# A nanobody against ClpS, mutation by mutation

Our target was the bacterial ATP-dependent Clp protease adaptor ClpS.

Target sequence: MAAVSLHRASSAGRPETIDSSRRDFGWRTILFNCDCHSFQQVAFQLVKAIRCDFQRGLALANVVHLTGSATVFKGSRERCEAVSEVLGAIGLRVTVDQ

Starting nanobody, numbered sequentially along the chain: QVQLVESGGGLVQAGGSLRLSCTASGYTFSILYMAWYRQAPGKERELVAAILSDGLANYADSVKGRFTISRDNTKNTVSLQMDSLKPEDTAVYYCNALLYDSSTGRLYSFWGQGTQVTVSS

The structures here were all computed, so every effect on binding is a prediction, not a measurement.

## p.Asn58Gly/p.Tyr100Phe

Let's begin with p.Asn58Gly/p.Tyr100Phe, whose predicted effect was negative relative to the starting design. Binder Asn58, in CDR2, had touched target Val63 and Ala70 and hydrogen-bonded to the Thr71 backbone. Binder Tyr100, in CDR3, had rested against target Gln55 and Leu58. The mutant could not be placed reliably; losing the asparagine side chain, the tyrosine hydroxyl or both may have mattered.

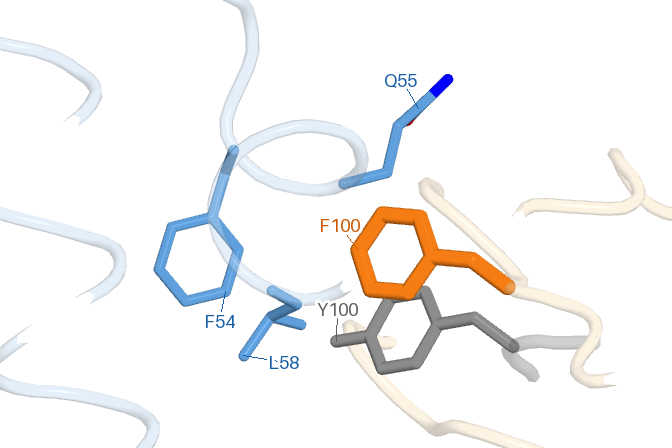
Binder p.Tyr100Phe near target Phe54, Gln55 and Leu58, with the old side chain gray, the new one orange and target residues blue. In every panel, a dashed line is a polar contact in that particular model; the text goes by what most predictions agree on, which may be fewer bonds.

## p.Ser30Leu/p.Asp54Tyr

Predicted affinity decreased with p.Ser30Leu/p.Asp54Tyr. Binder Ser30, in CDR1, had hydrogen-bonded to target Gln55, while binder Asp54, in CDR2, had formed a salt bridge with target Arg56. Leucine has no hydroxyl and tyrosine no negative charge, which may explain why no dependable binding arrangement emerged.

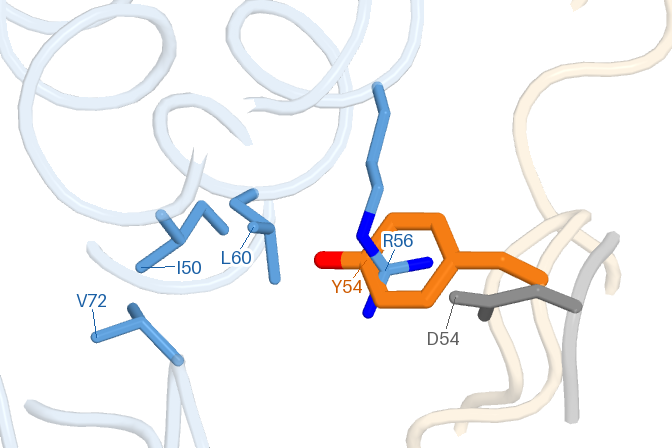
Binder p.Asp54Tyr, overlaid on the earlier pose, near target Arg56, Leu60 and Val72.

## p.Leu32Thr/p.Leu56Glu/p.Leu107Arg

For p.Leu32Thr/p.Leu56Glu/p.Leu107Arg, the predicted effect was strongly negative. Binder Leu32 had nestled against target Gln55, Leu58 and Ala59, and binder Leu56 against target Arg56 and Lys74. Binder Leu107 had only grazed target Leu58 and Asn62. Making all three polar probably sacrificed hydrophobic contact, though the uncertain model could not show where.

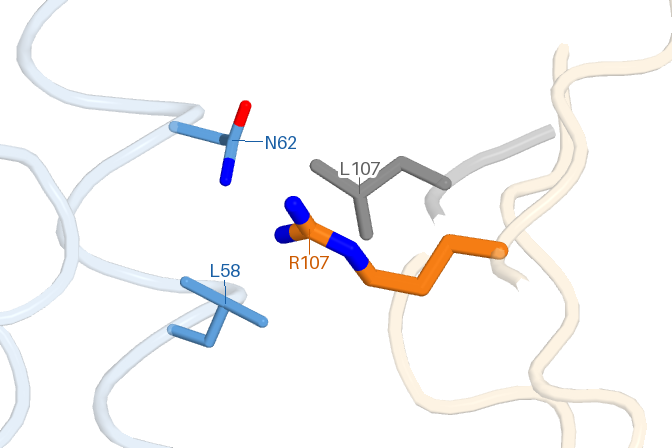
Binder p.Leu107Arg, overlaid on the earlier pose, near target Leu58 and Asn62.

## p.Ser30Thr/p.Tyr59Ile/p.Leu107Met

With p.Ser30Thr/p.Tyr59Ile/p.Leu107Met, predicted affinity increased, and this mutant became the running best. Binder Thr30 leaned on target Gln55 where serine had hydrogen-bonded, and binder position 59 had no stable contact before or after. Binder Met107 now lay against target Phe39 and Leu58. Its longer, flexible side chain plausibly reached that greasy patch better than leucine, but remember that three mutations arrived together.

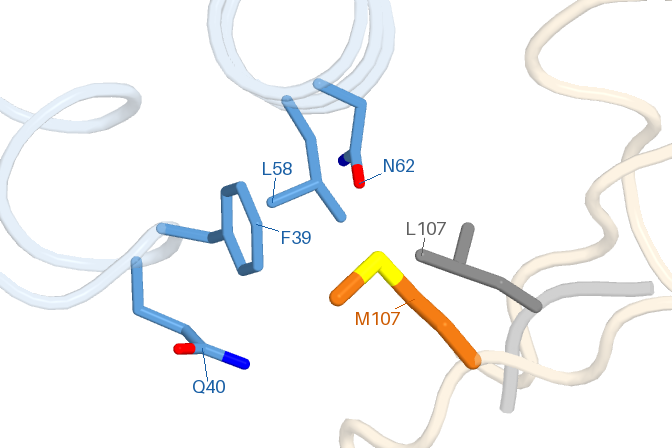
Binder p.Leu107Met near target Phe39, Gln40, Leu58 and Asn62.

## p.Tyr100Ala/p.Met107Ala

The double alanine mutant p.Tyr100Ala/p.Met107Ala sharply decreased predicted affinity. In the running best, binder Tyr100 covered target Phe54 and Leu58, and binder Met107 covered target Phe39 and Leu58. Methyl groups presumably could not span that hydrophobic surface, and the mutant found no convincing fit.

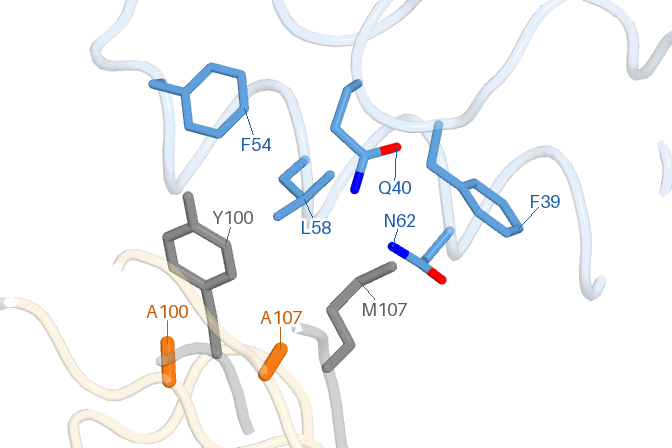
Binder p.Tyr100Ala/p.Met107Ala, overlaid on the earlier pose, near target Phe39, Phe54 and Leu58.

## p.Tyr33Arg/p.Ser53Thr

Next came p.Tyr33Arg/p.Ser53Thr, with a negative predicted effect. Binder Tyr33, in CDR1, had lain against target Asn62 and Leu66; arginine offered a hydrogen bond to Asn62 instead. Binder position 53 stayed without a regular partner, and contact with target Thr67 passed from binder Asn58 to framework Leu47. Perhaps the hydrogen bond did not repay the lost nonpolar contact.

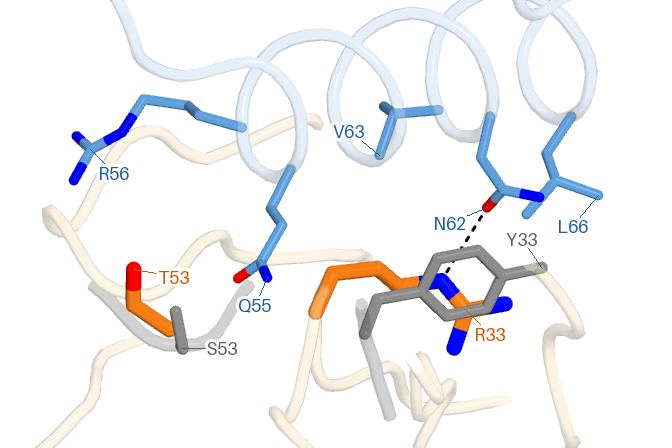
Binder p.Tyr33Arg/p.Ser53Thr with target Arg56, Asn62, Val63 and Leu66.

## p.Met34Leu/p.Leu56Asp

Predicted affinity increased greatly with p.Met34Leu/p.Leu56Asp, which became the running best. Binder Leu56 had by then been only brushing target Met1, Arg56, Leu60 and Thr71. Aspartate instead formed a salt bridge with that arginine, a likely source of the gain. Binder position 34 never engaged the target steadily, though it could have helped indirectly. The earlier glutamate at binder position 56 had come with different mutations, so it was no fair comparison.

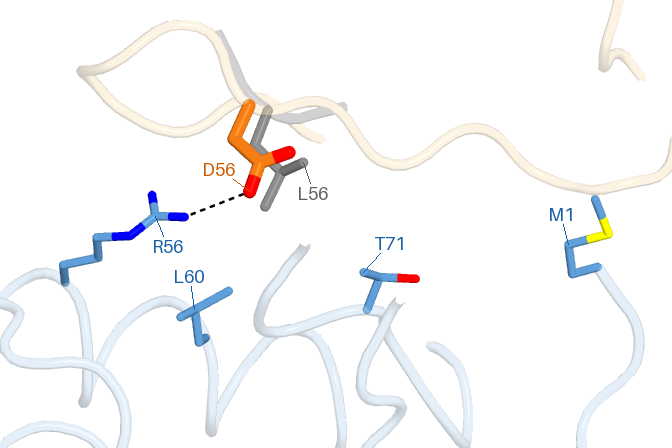
Binder p.Leu56Asp near target Met1, Arg56, Leu60 and Thr71.

## p.Leu32Tyr

On its own, p.Leu32Tyr had a strongly negative predicted effect. Binder Leu32 had fitted against target Gln55, Leu58 and Ala59, along a helix, and with tyrosine the placement became unreliable. Here we can assign the loss to a single position. A rigid ring with a polar tip was probably a poor match for the space leucine filled.

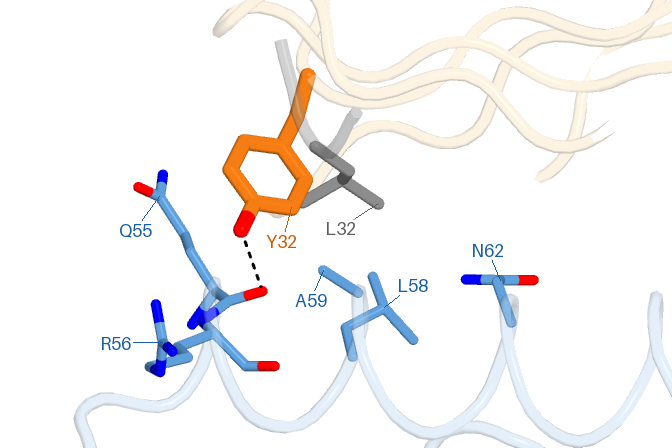
Binder p.Leu32Tyr near target Gln55, Leu58, Ala59 and Asn62.

## p.Asn58His

The single mutation p.Asn58His increased predicted affinity and was carried forward in the running best. Binder His58 touched target Val63, just as asparagine had, while nearby binder Asp56 added close packing to its salt bridge with target Arg56. The imidazole ring may have helped CDR2 settle, although the contacts explained the gain only in part.

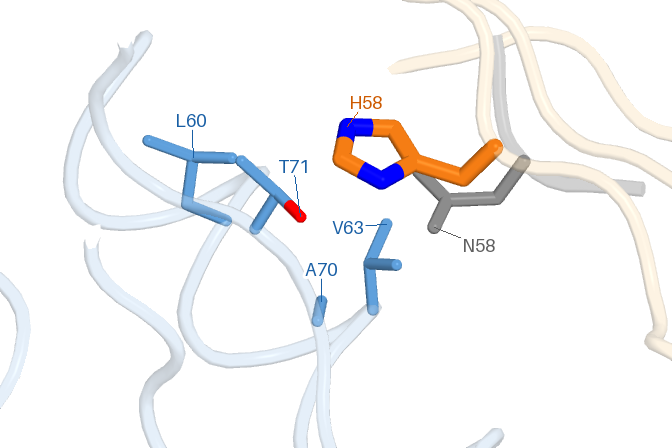
Binder p.Asn58His near target Leu60, Val63, Ala70 and Thr71.

## p.Leu52Met/p.Gly105Tyr

With p.Leu52Met/p.Gly105Tyr, predicted affinity decreased steeply. Yet binder Met52, in CDR2, kept leucine's partners, target Arg56, Ala59 and Leu60, and binder Tyr105, in CDR3, skimmed target Gln40 as glycine had. Elsewhere, binder Tyr33 lost touch with target Leu66. These modest contact changes did not account for so large a drop.

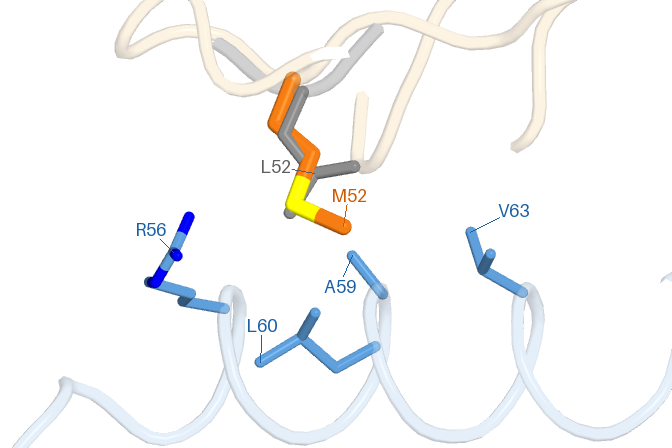
Binder p.Leu52Met near target Arg56, Ala59, Leu60 and Val63.

## p.Asp56Gly/p.Met107Gly

The predicted effect of p.Asp56Gly/p.Met107Gly was heavily negative. Binder Asp56 had paired with target Arg56, and binder Met107 had spanned target Phe39, Leu58 and Asn62. Glycine supplies neither charge nor bulk and can loosen a loop, any of which could explain why the complex was no longer well defined.

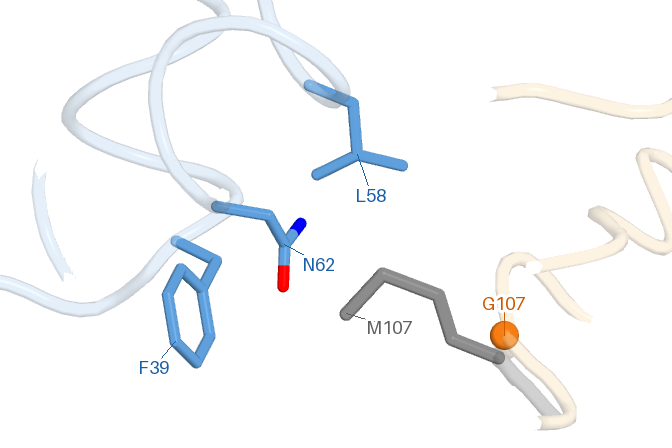
Binder p.Met107Gly, overlaid on the earlier pose, near target Phe39, Leu58 and Asn62.

## p.Thr30Arg/p.Tyr33Arg/p.Tyr100Lys

Introducing p.Thr30Arg/p.Tyr33Arg/p.Tyr100Lys caused a large decrease in predicted affinity. Binder Thr30 had met target Gln55, binder Tyr33 target Val63 and Leu66, and binder Tyr100 target Phe54 and Leu58. No trustworthy arrangement remained. Three positive charges were probably ill suited to these mostly nonpolar partners, since burying a charge is costly without an opposite one nearby.

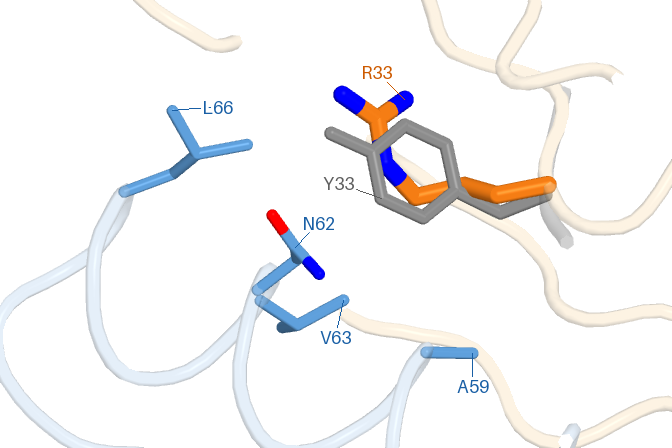
Binder p.Tyr33Arg, overlaid on the earlier pose, near target Asn62, Val63 and Leu66.

## p.Leu32Arg/p.Leu98Glu

For p.Leu32Arg/p.Leu98Glu, the predicted effect was severely negative. Binder Leu32 had sat against target Gln55, Leu58 and Ala59, and binder Leu98, in CDR3, against target Asn62. Notice that none of those partners was charged. Arginine and glutamate probably had little to gain from them, though the model was too uncertain to show new contacts.

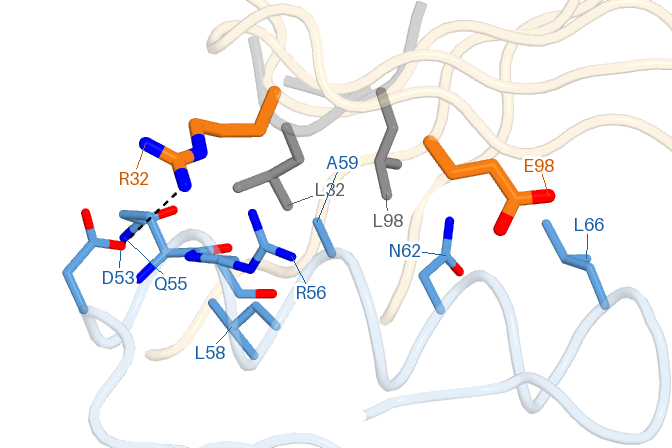
Binder p.Leu32Arg/p.Leu98Glu near target Gln55, Leu58, Ala59 and Asn62.

## p.Leu32Thr/p.Ala50Trp

Predicted affinity decreased substantially with p.Leu32Thr/p.Ala50Trp. Binder Thr32 kept target Gln55 but lost Leu58 and Ala59. At binder position 50, where alanine had made no consistent contact, tryptophan pressed on target Arg56 and Ala59. The nanobody shifted, separating its Thr30 from target Gln55 and its Tyr33 from target Val63 and Leu66. Shrinking one side chain while enlarging another seemed to unseat CDR1.

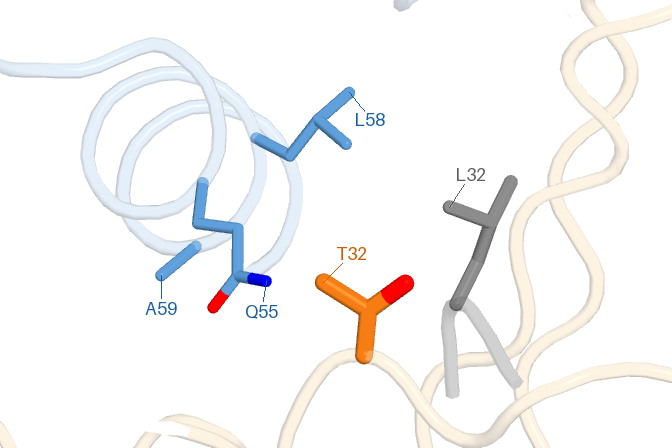
Binder p.Leu32Thr near target Gln55, Leu58 and Ala59.

## p.Ala50Pro/p.Leu52Glu

The pair p.Ala50Pro/p.Leu52Glu had a large negative predicted effect. Binder Ala50 had no lasting target partner, whereas binder Leu52 had lain across target Arg56, Ala59 and Leu60. The mutant's position on the target was unresolved. Proline may have distorted the backbone, or glutamate may have suited the nonpolar surface poorly despite the nearby arginine.

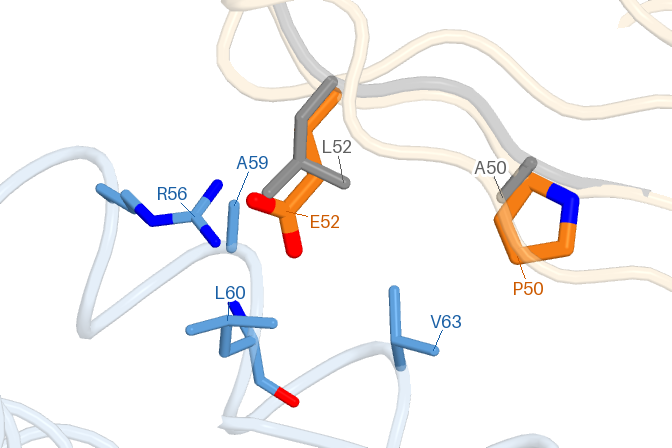
Binder p.Ala50Pro/p.Leu52Glu, overlaid on the earlier pose, near target Arg56, Ala59 and Leu60.

## p.Tyr33Ile/p.Asp56Tyr

With p.Tyr33Ile/p.Asp56Tyr, predicted affinity was essentially unchanged, and the running best stood. Binder position 33 traded target Val63 and Leu66 for Ala59 and Asn62. Binder Tyr56 gave up the salt bridge to target Arg56, but touched target Leu60 and hydrogen-bonded to the Thr71 backbone. Binder His58 moved from target Val63 to Thr67, and binder Leu52 lost target Arg56. Gains and losses apparently balanced, suggesting that this salt bridge was replaceable.

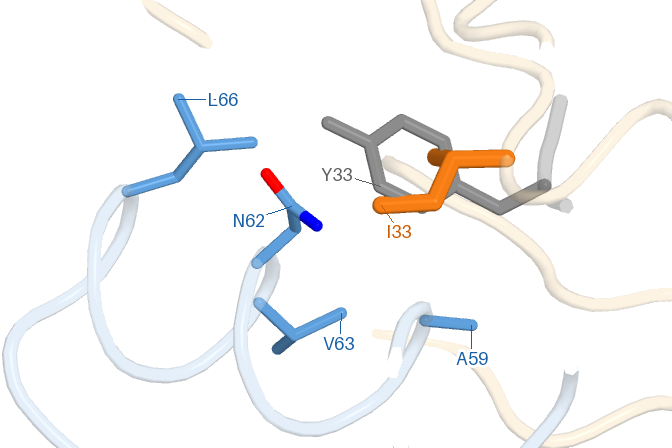
Binder p.Tyr33Ile near target Ala59, Asn62, Val63 and Leu66.

## What this target wants

The overall best carried p.Ser30Thr/p.Met34Leu/p.Leu56Asp/p.Asn58His/p.Tyr59Ile/p.Leu107Met. Its predicted affinity was greatly increased over the start, and its interface was modelled with confidence.

Final nanobody: QVQLVESGGGLVQAGGSLRLSCTASGYTFTILYLAWYRQAPGKERELVAAILSDGDAHIADSVKGRFTISRDNTKNTVSLQMDSLKPEDTAVYYCNALLYDSSTGRMYSFWGQGTQVTVSS

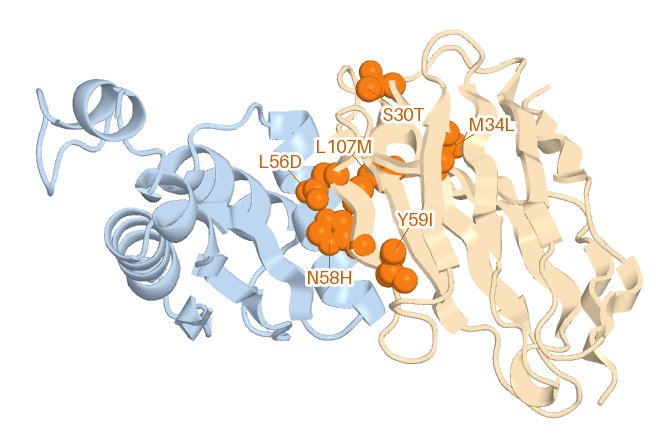
The whole final complex, with the target pale blue, the binder pale orange and side chains differing from the start as orange spheres.

So what should you take home? The predictions favored hydrophobic cover for the target's helical face. That meant binder Leu32 against target Leu58 and Ala59, binder Leu52 against target Ala59 and Leu60, and binder Tyr100 and Met107 over target Phe54, Phe39 and Leu58. Binder Tyr33 and His58 supplied rings near target Val63, while binder Thr30 and Leu98 met target Gln55 and Asn62.

They also favored acidic partners for target Arg56, here binder Asp54 and Asp56, although tyrosine at binder position 56 was tolerated alongside Ile33.

They disfavored tyrosine at binder position 32, mutants that stripped down the large CDR3 side chains, and mutants with charges at binder positions 32, 33, 52, 98, 100 or 107. Most of those mutations came in combination, so the clearest individual lessons were to keep binder Leu32 and to prefer histidine over asparagine at binder position 58.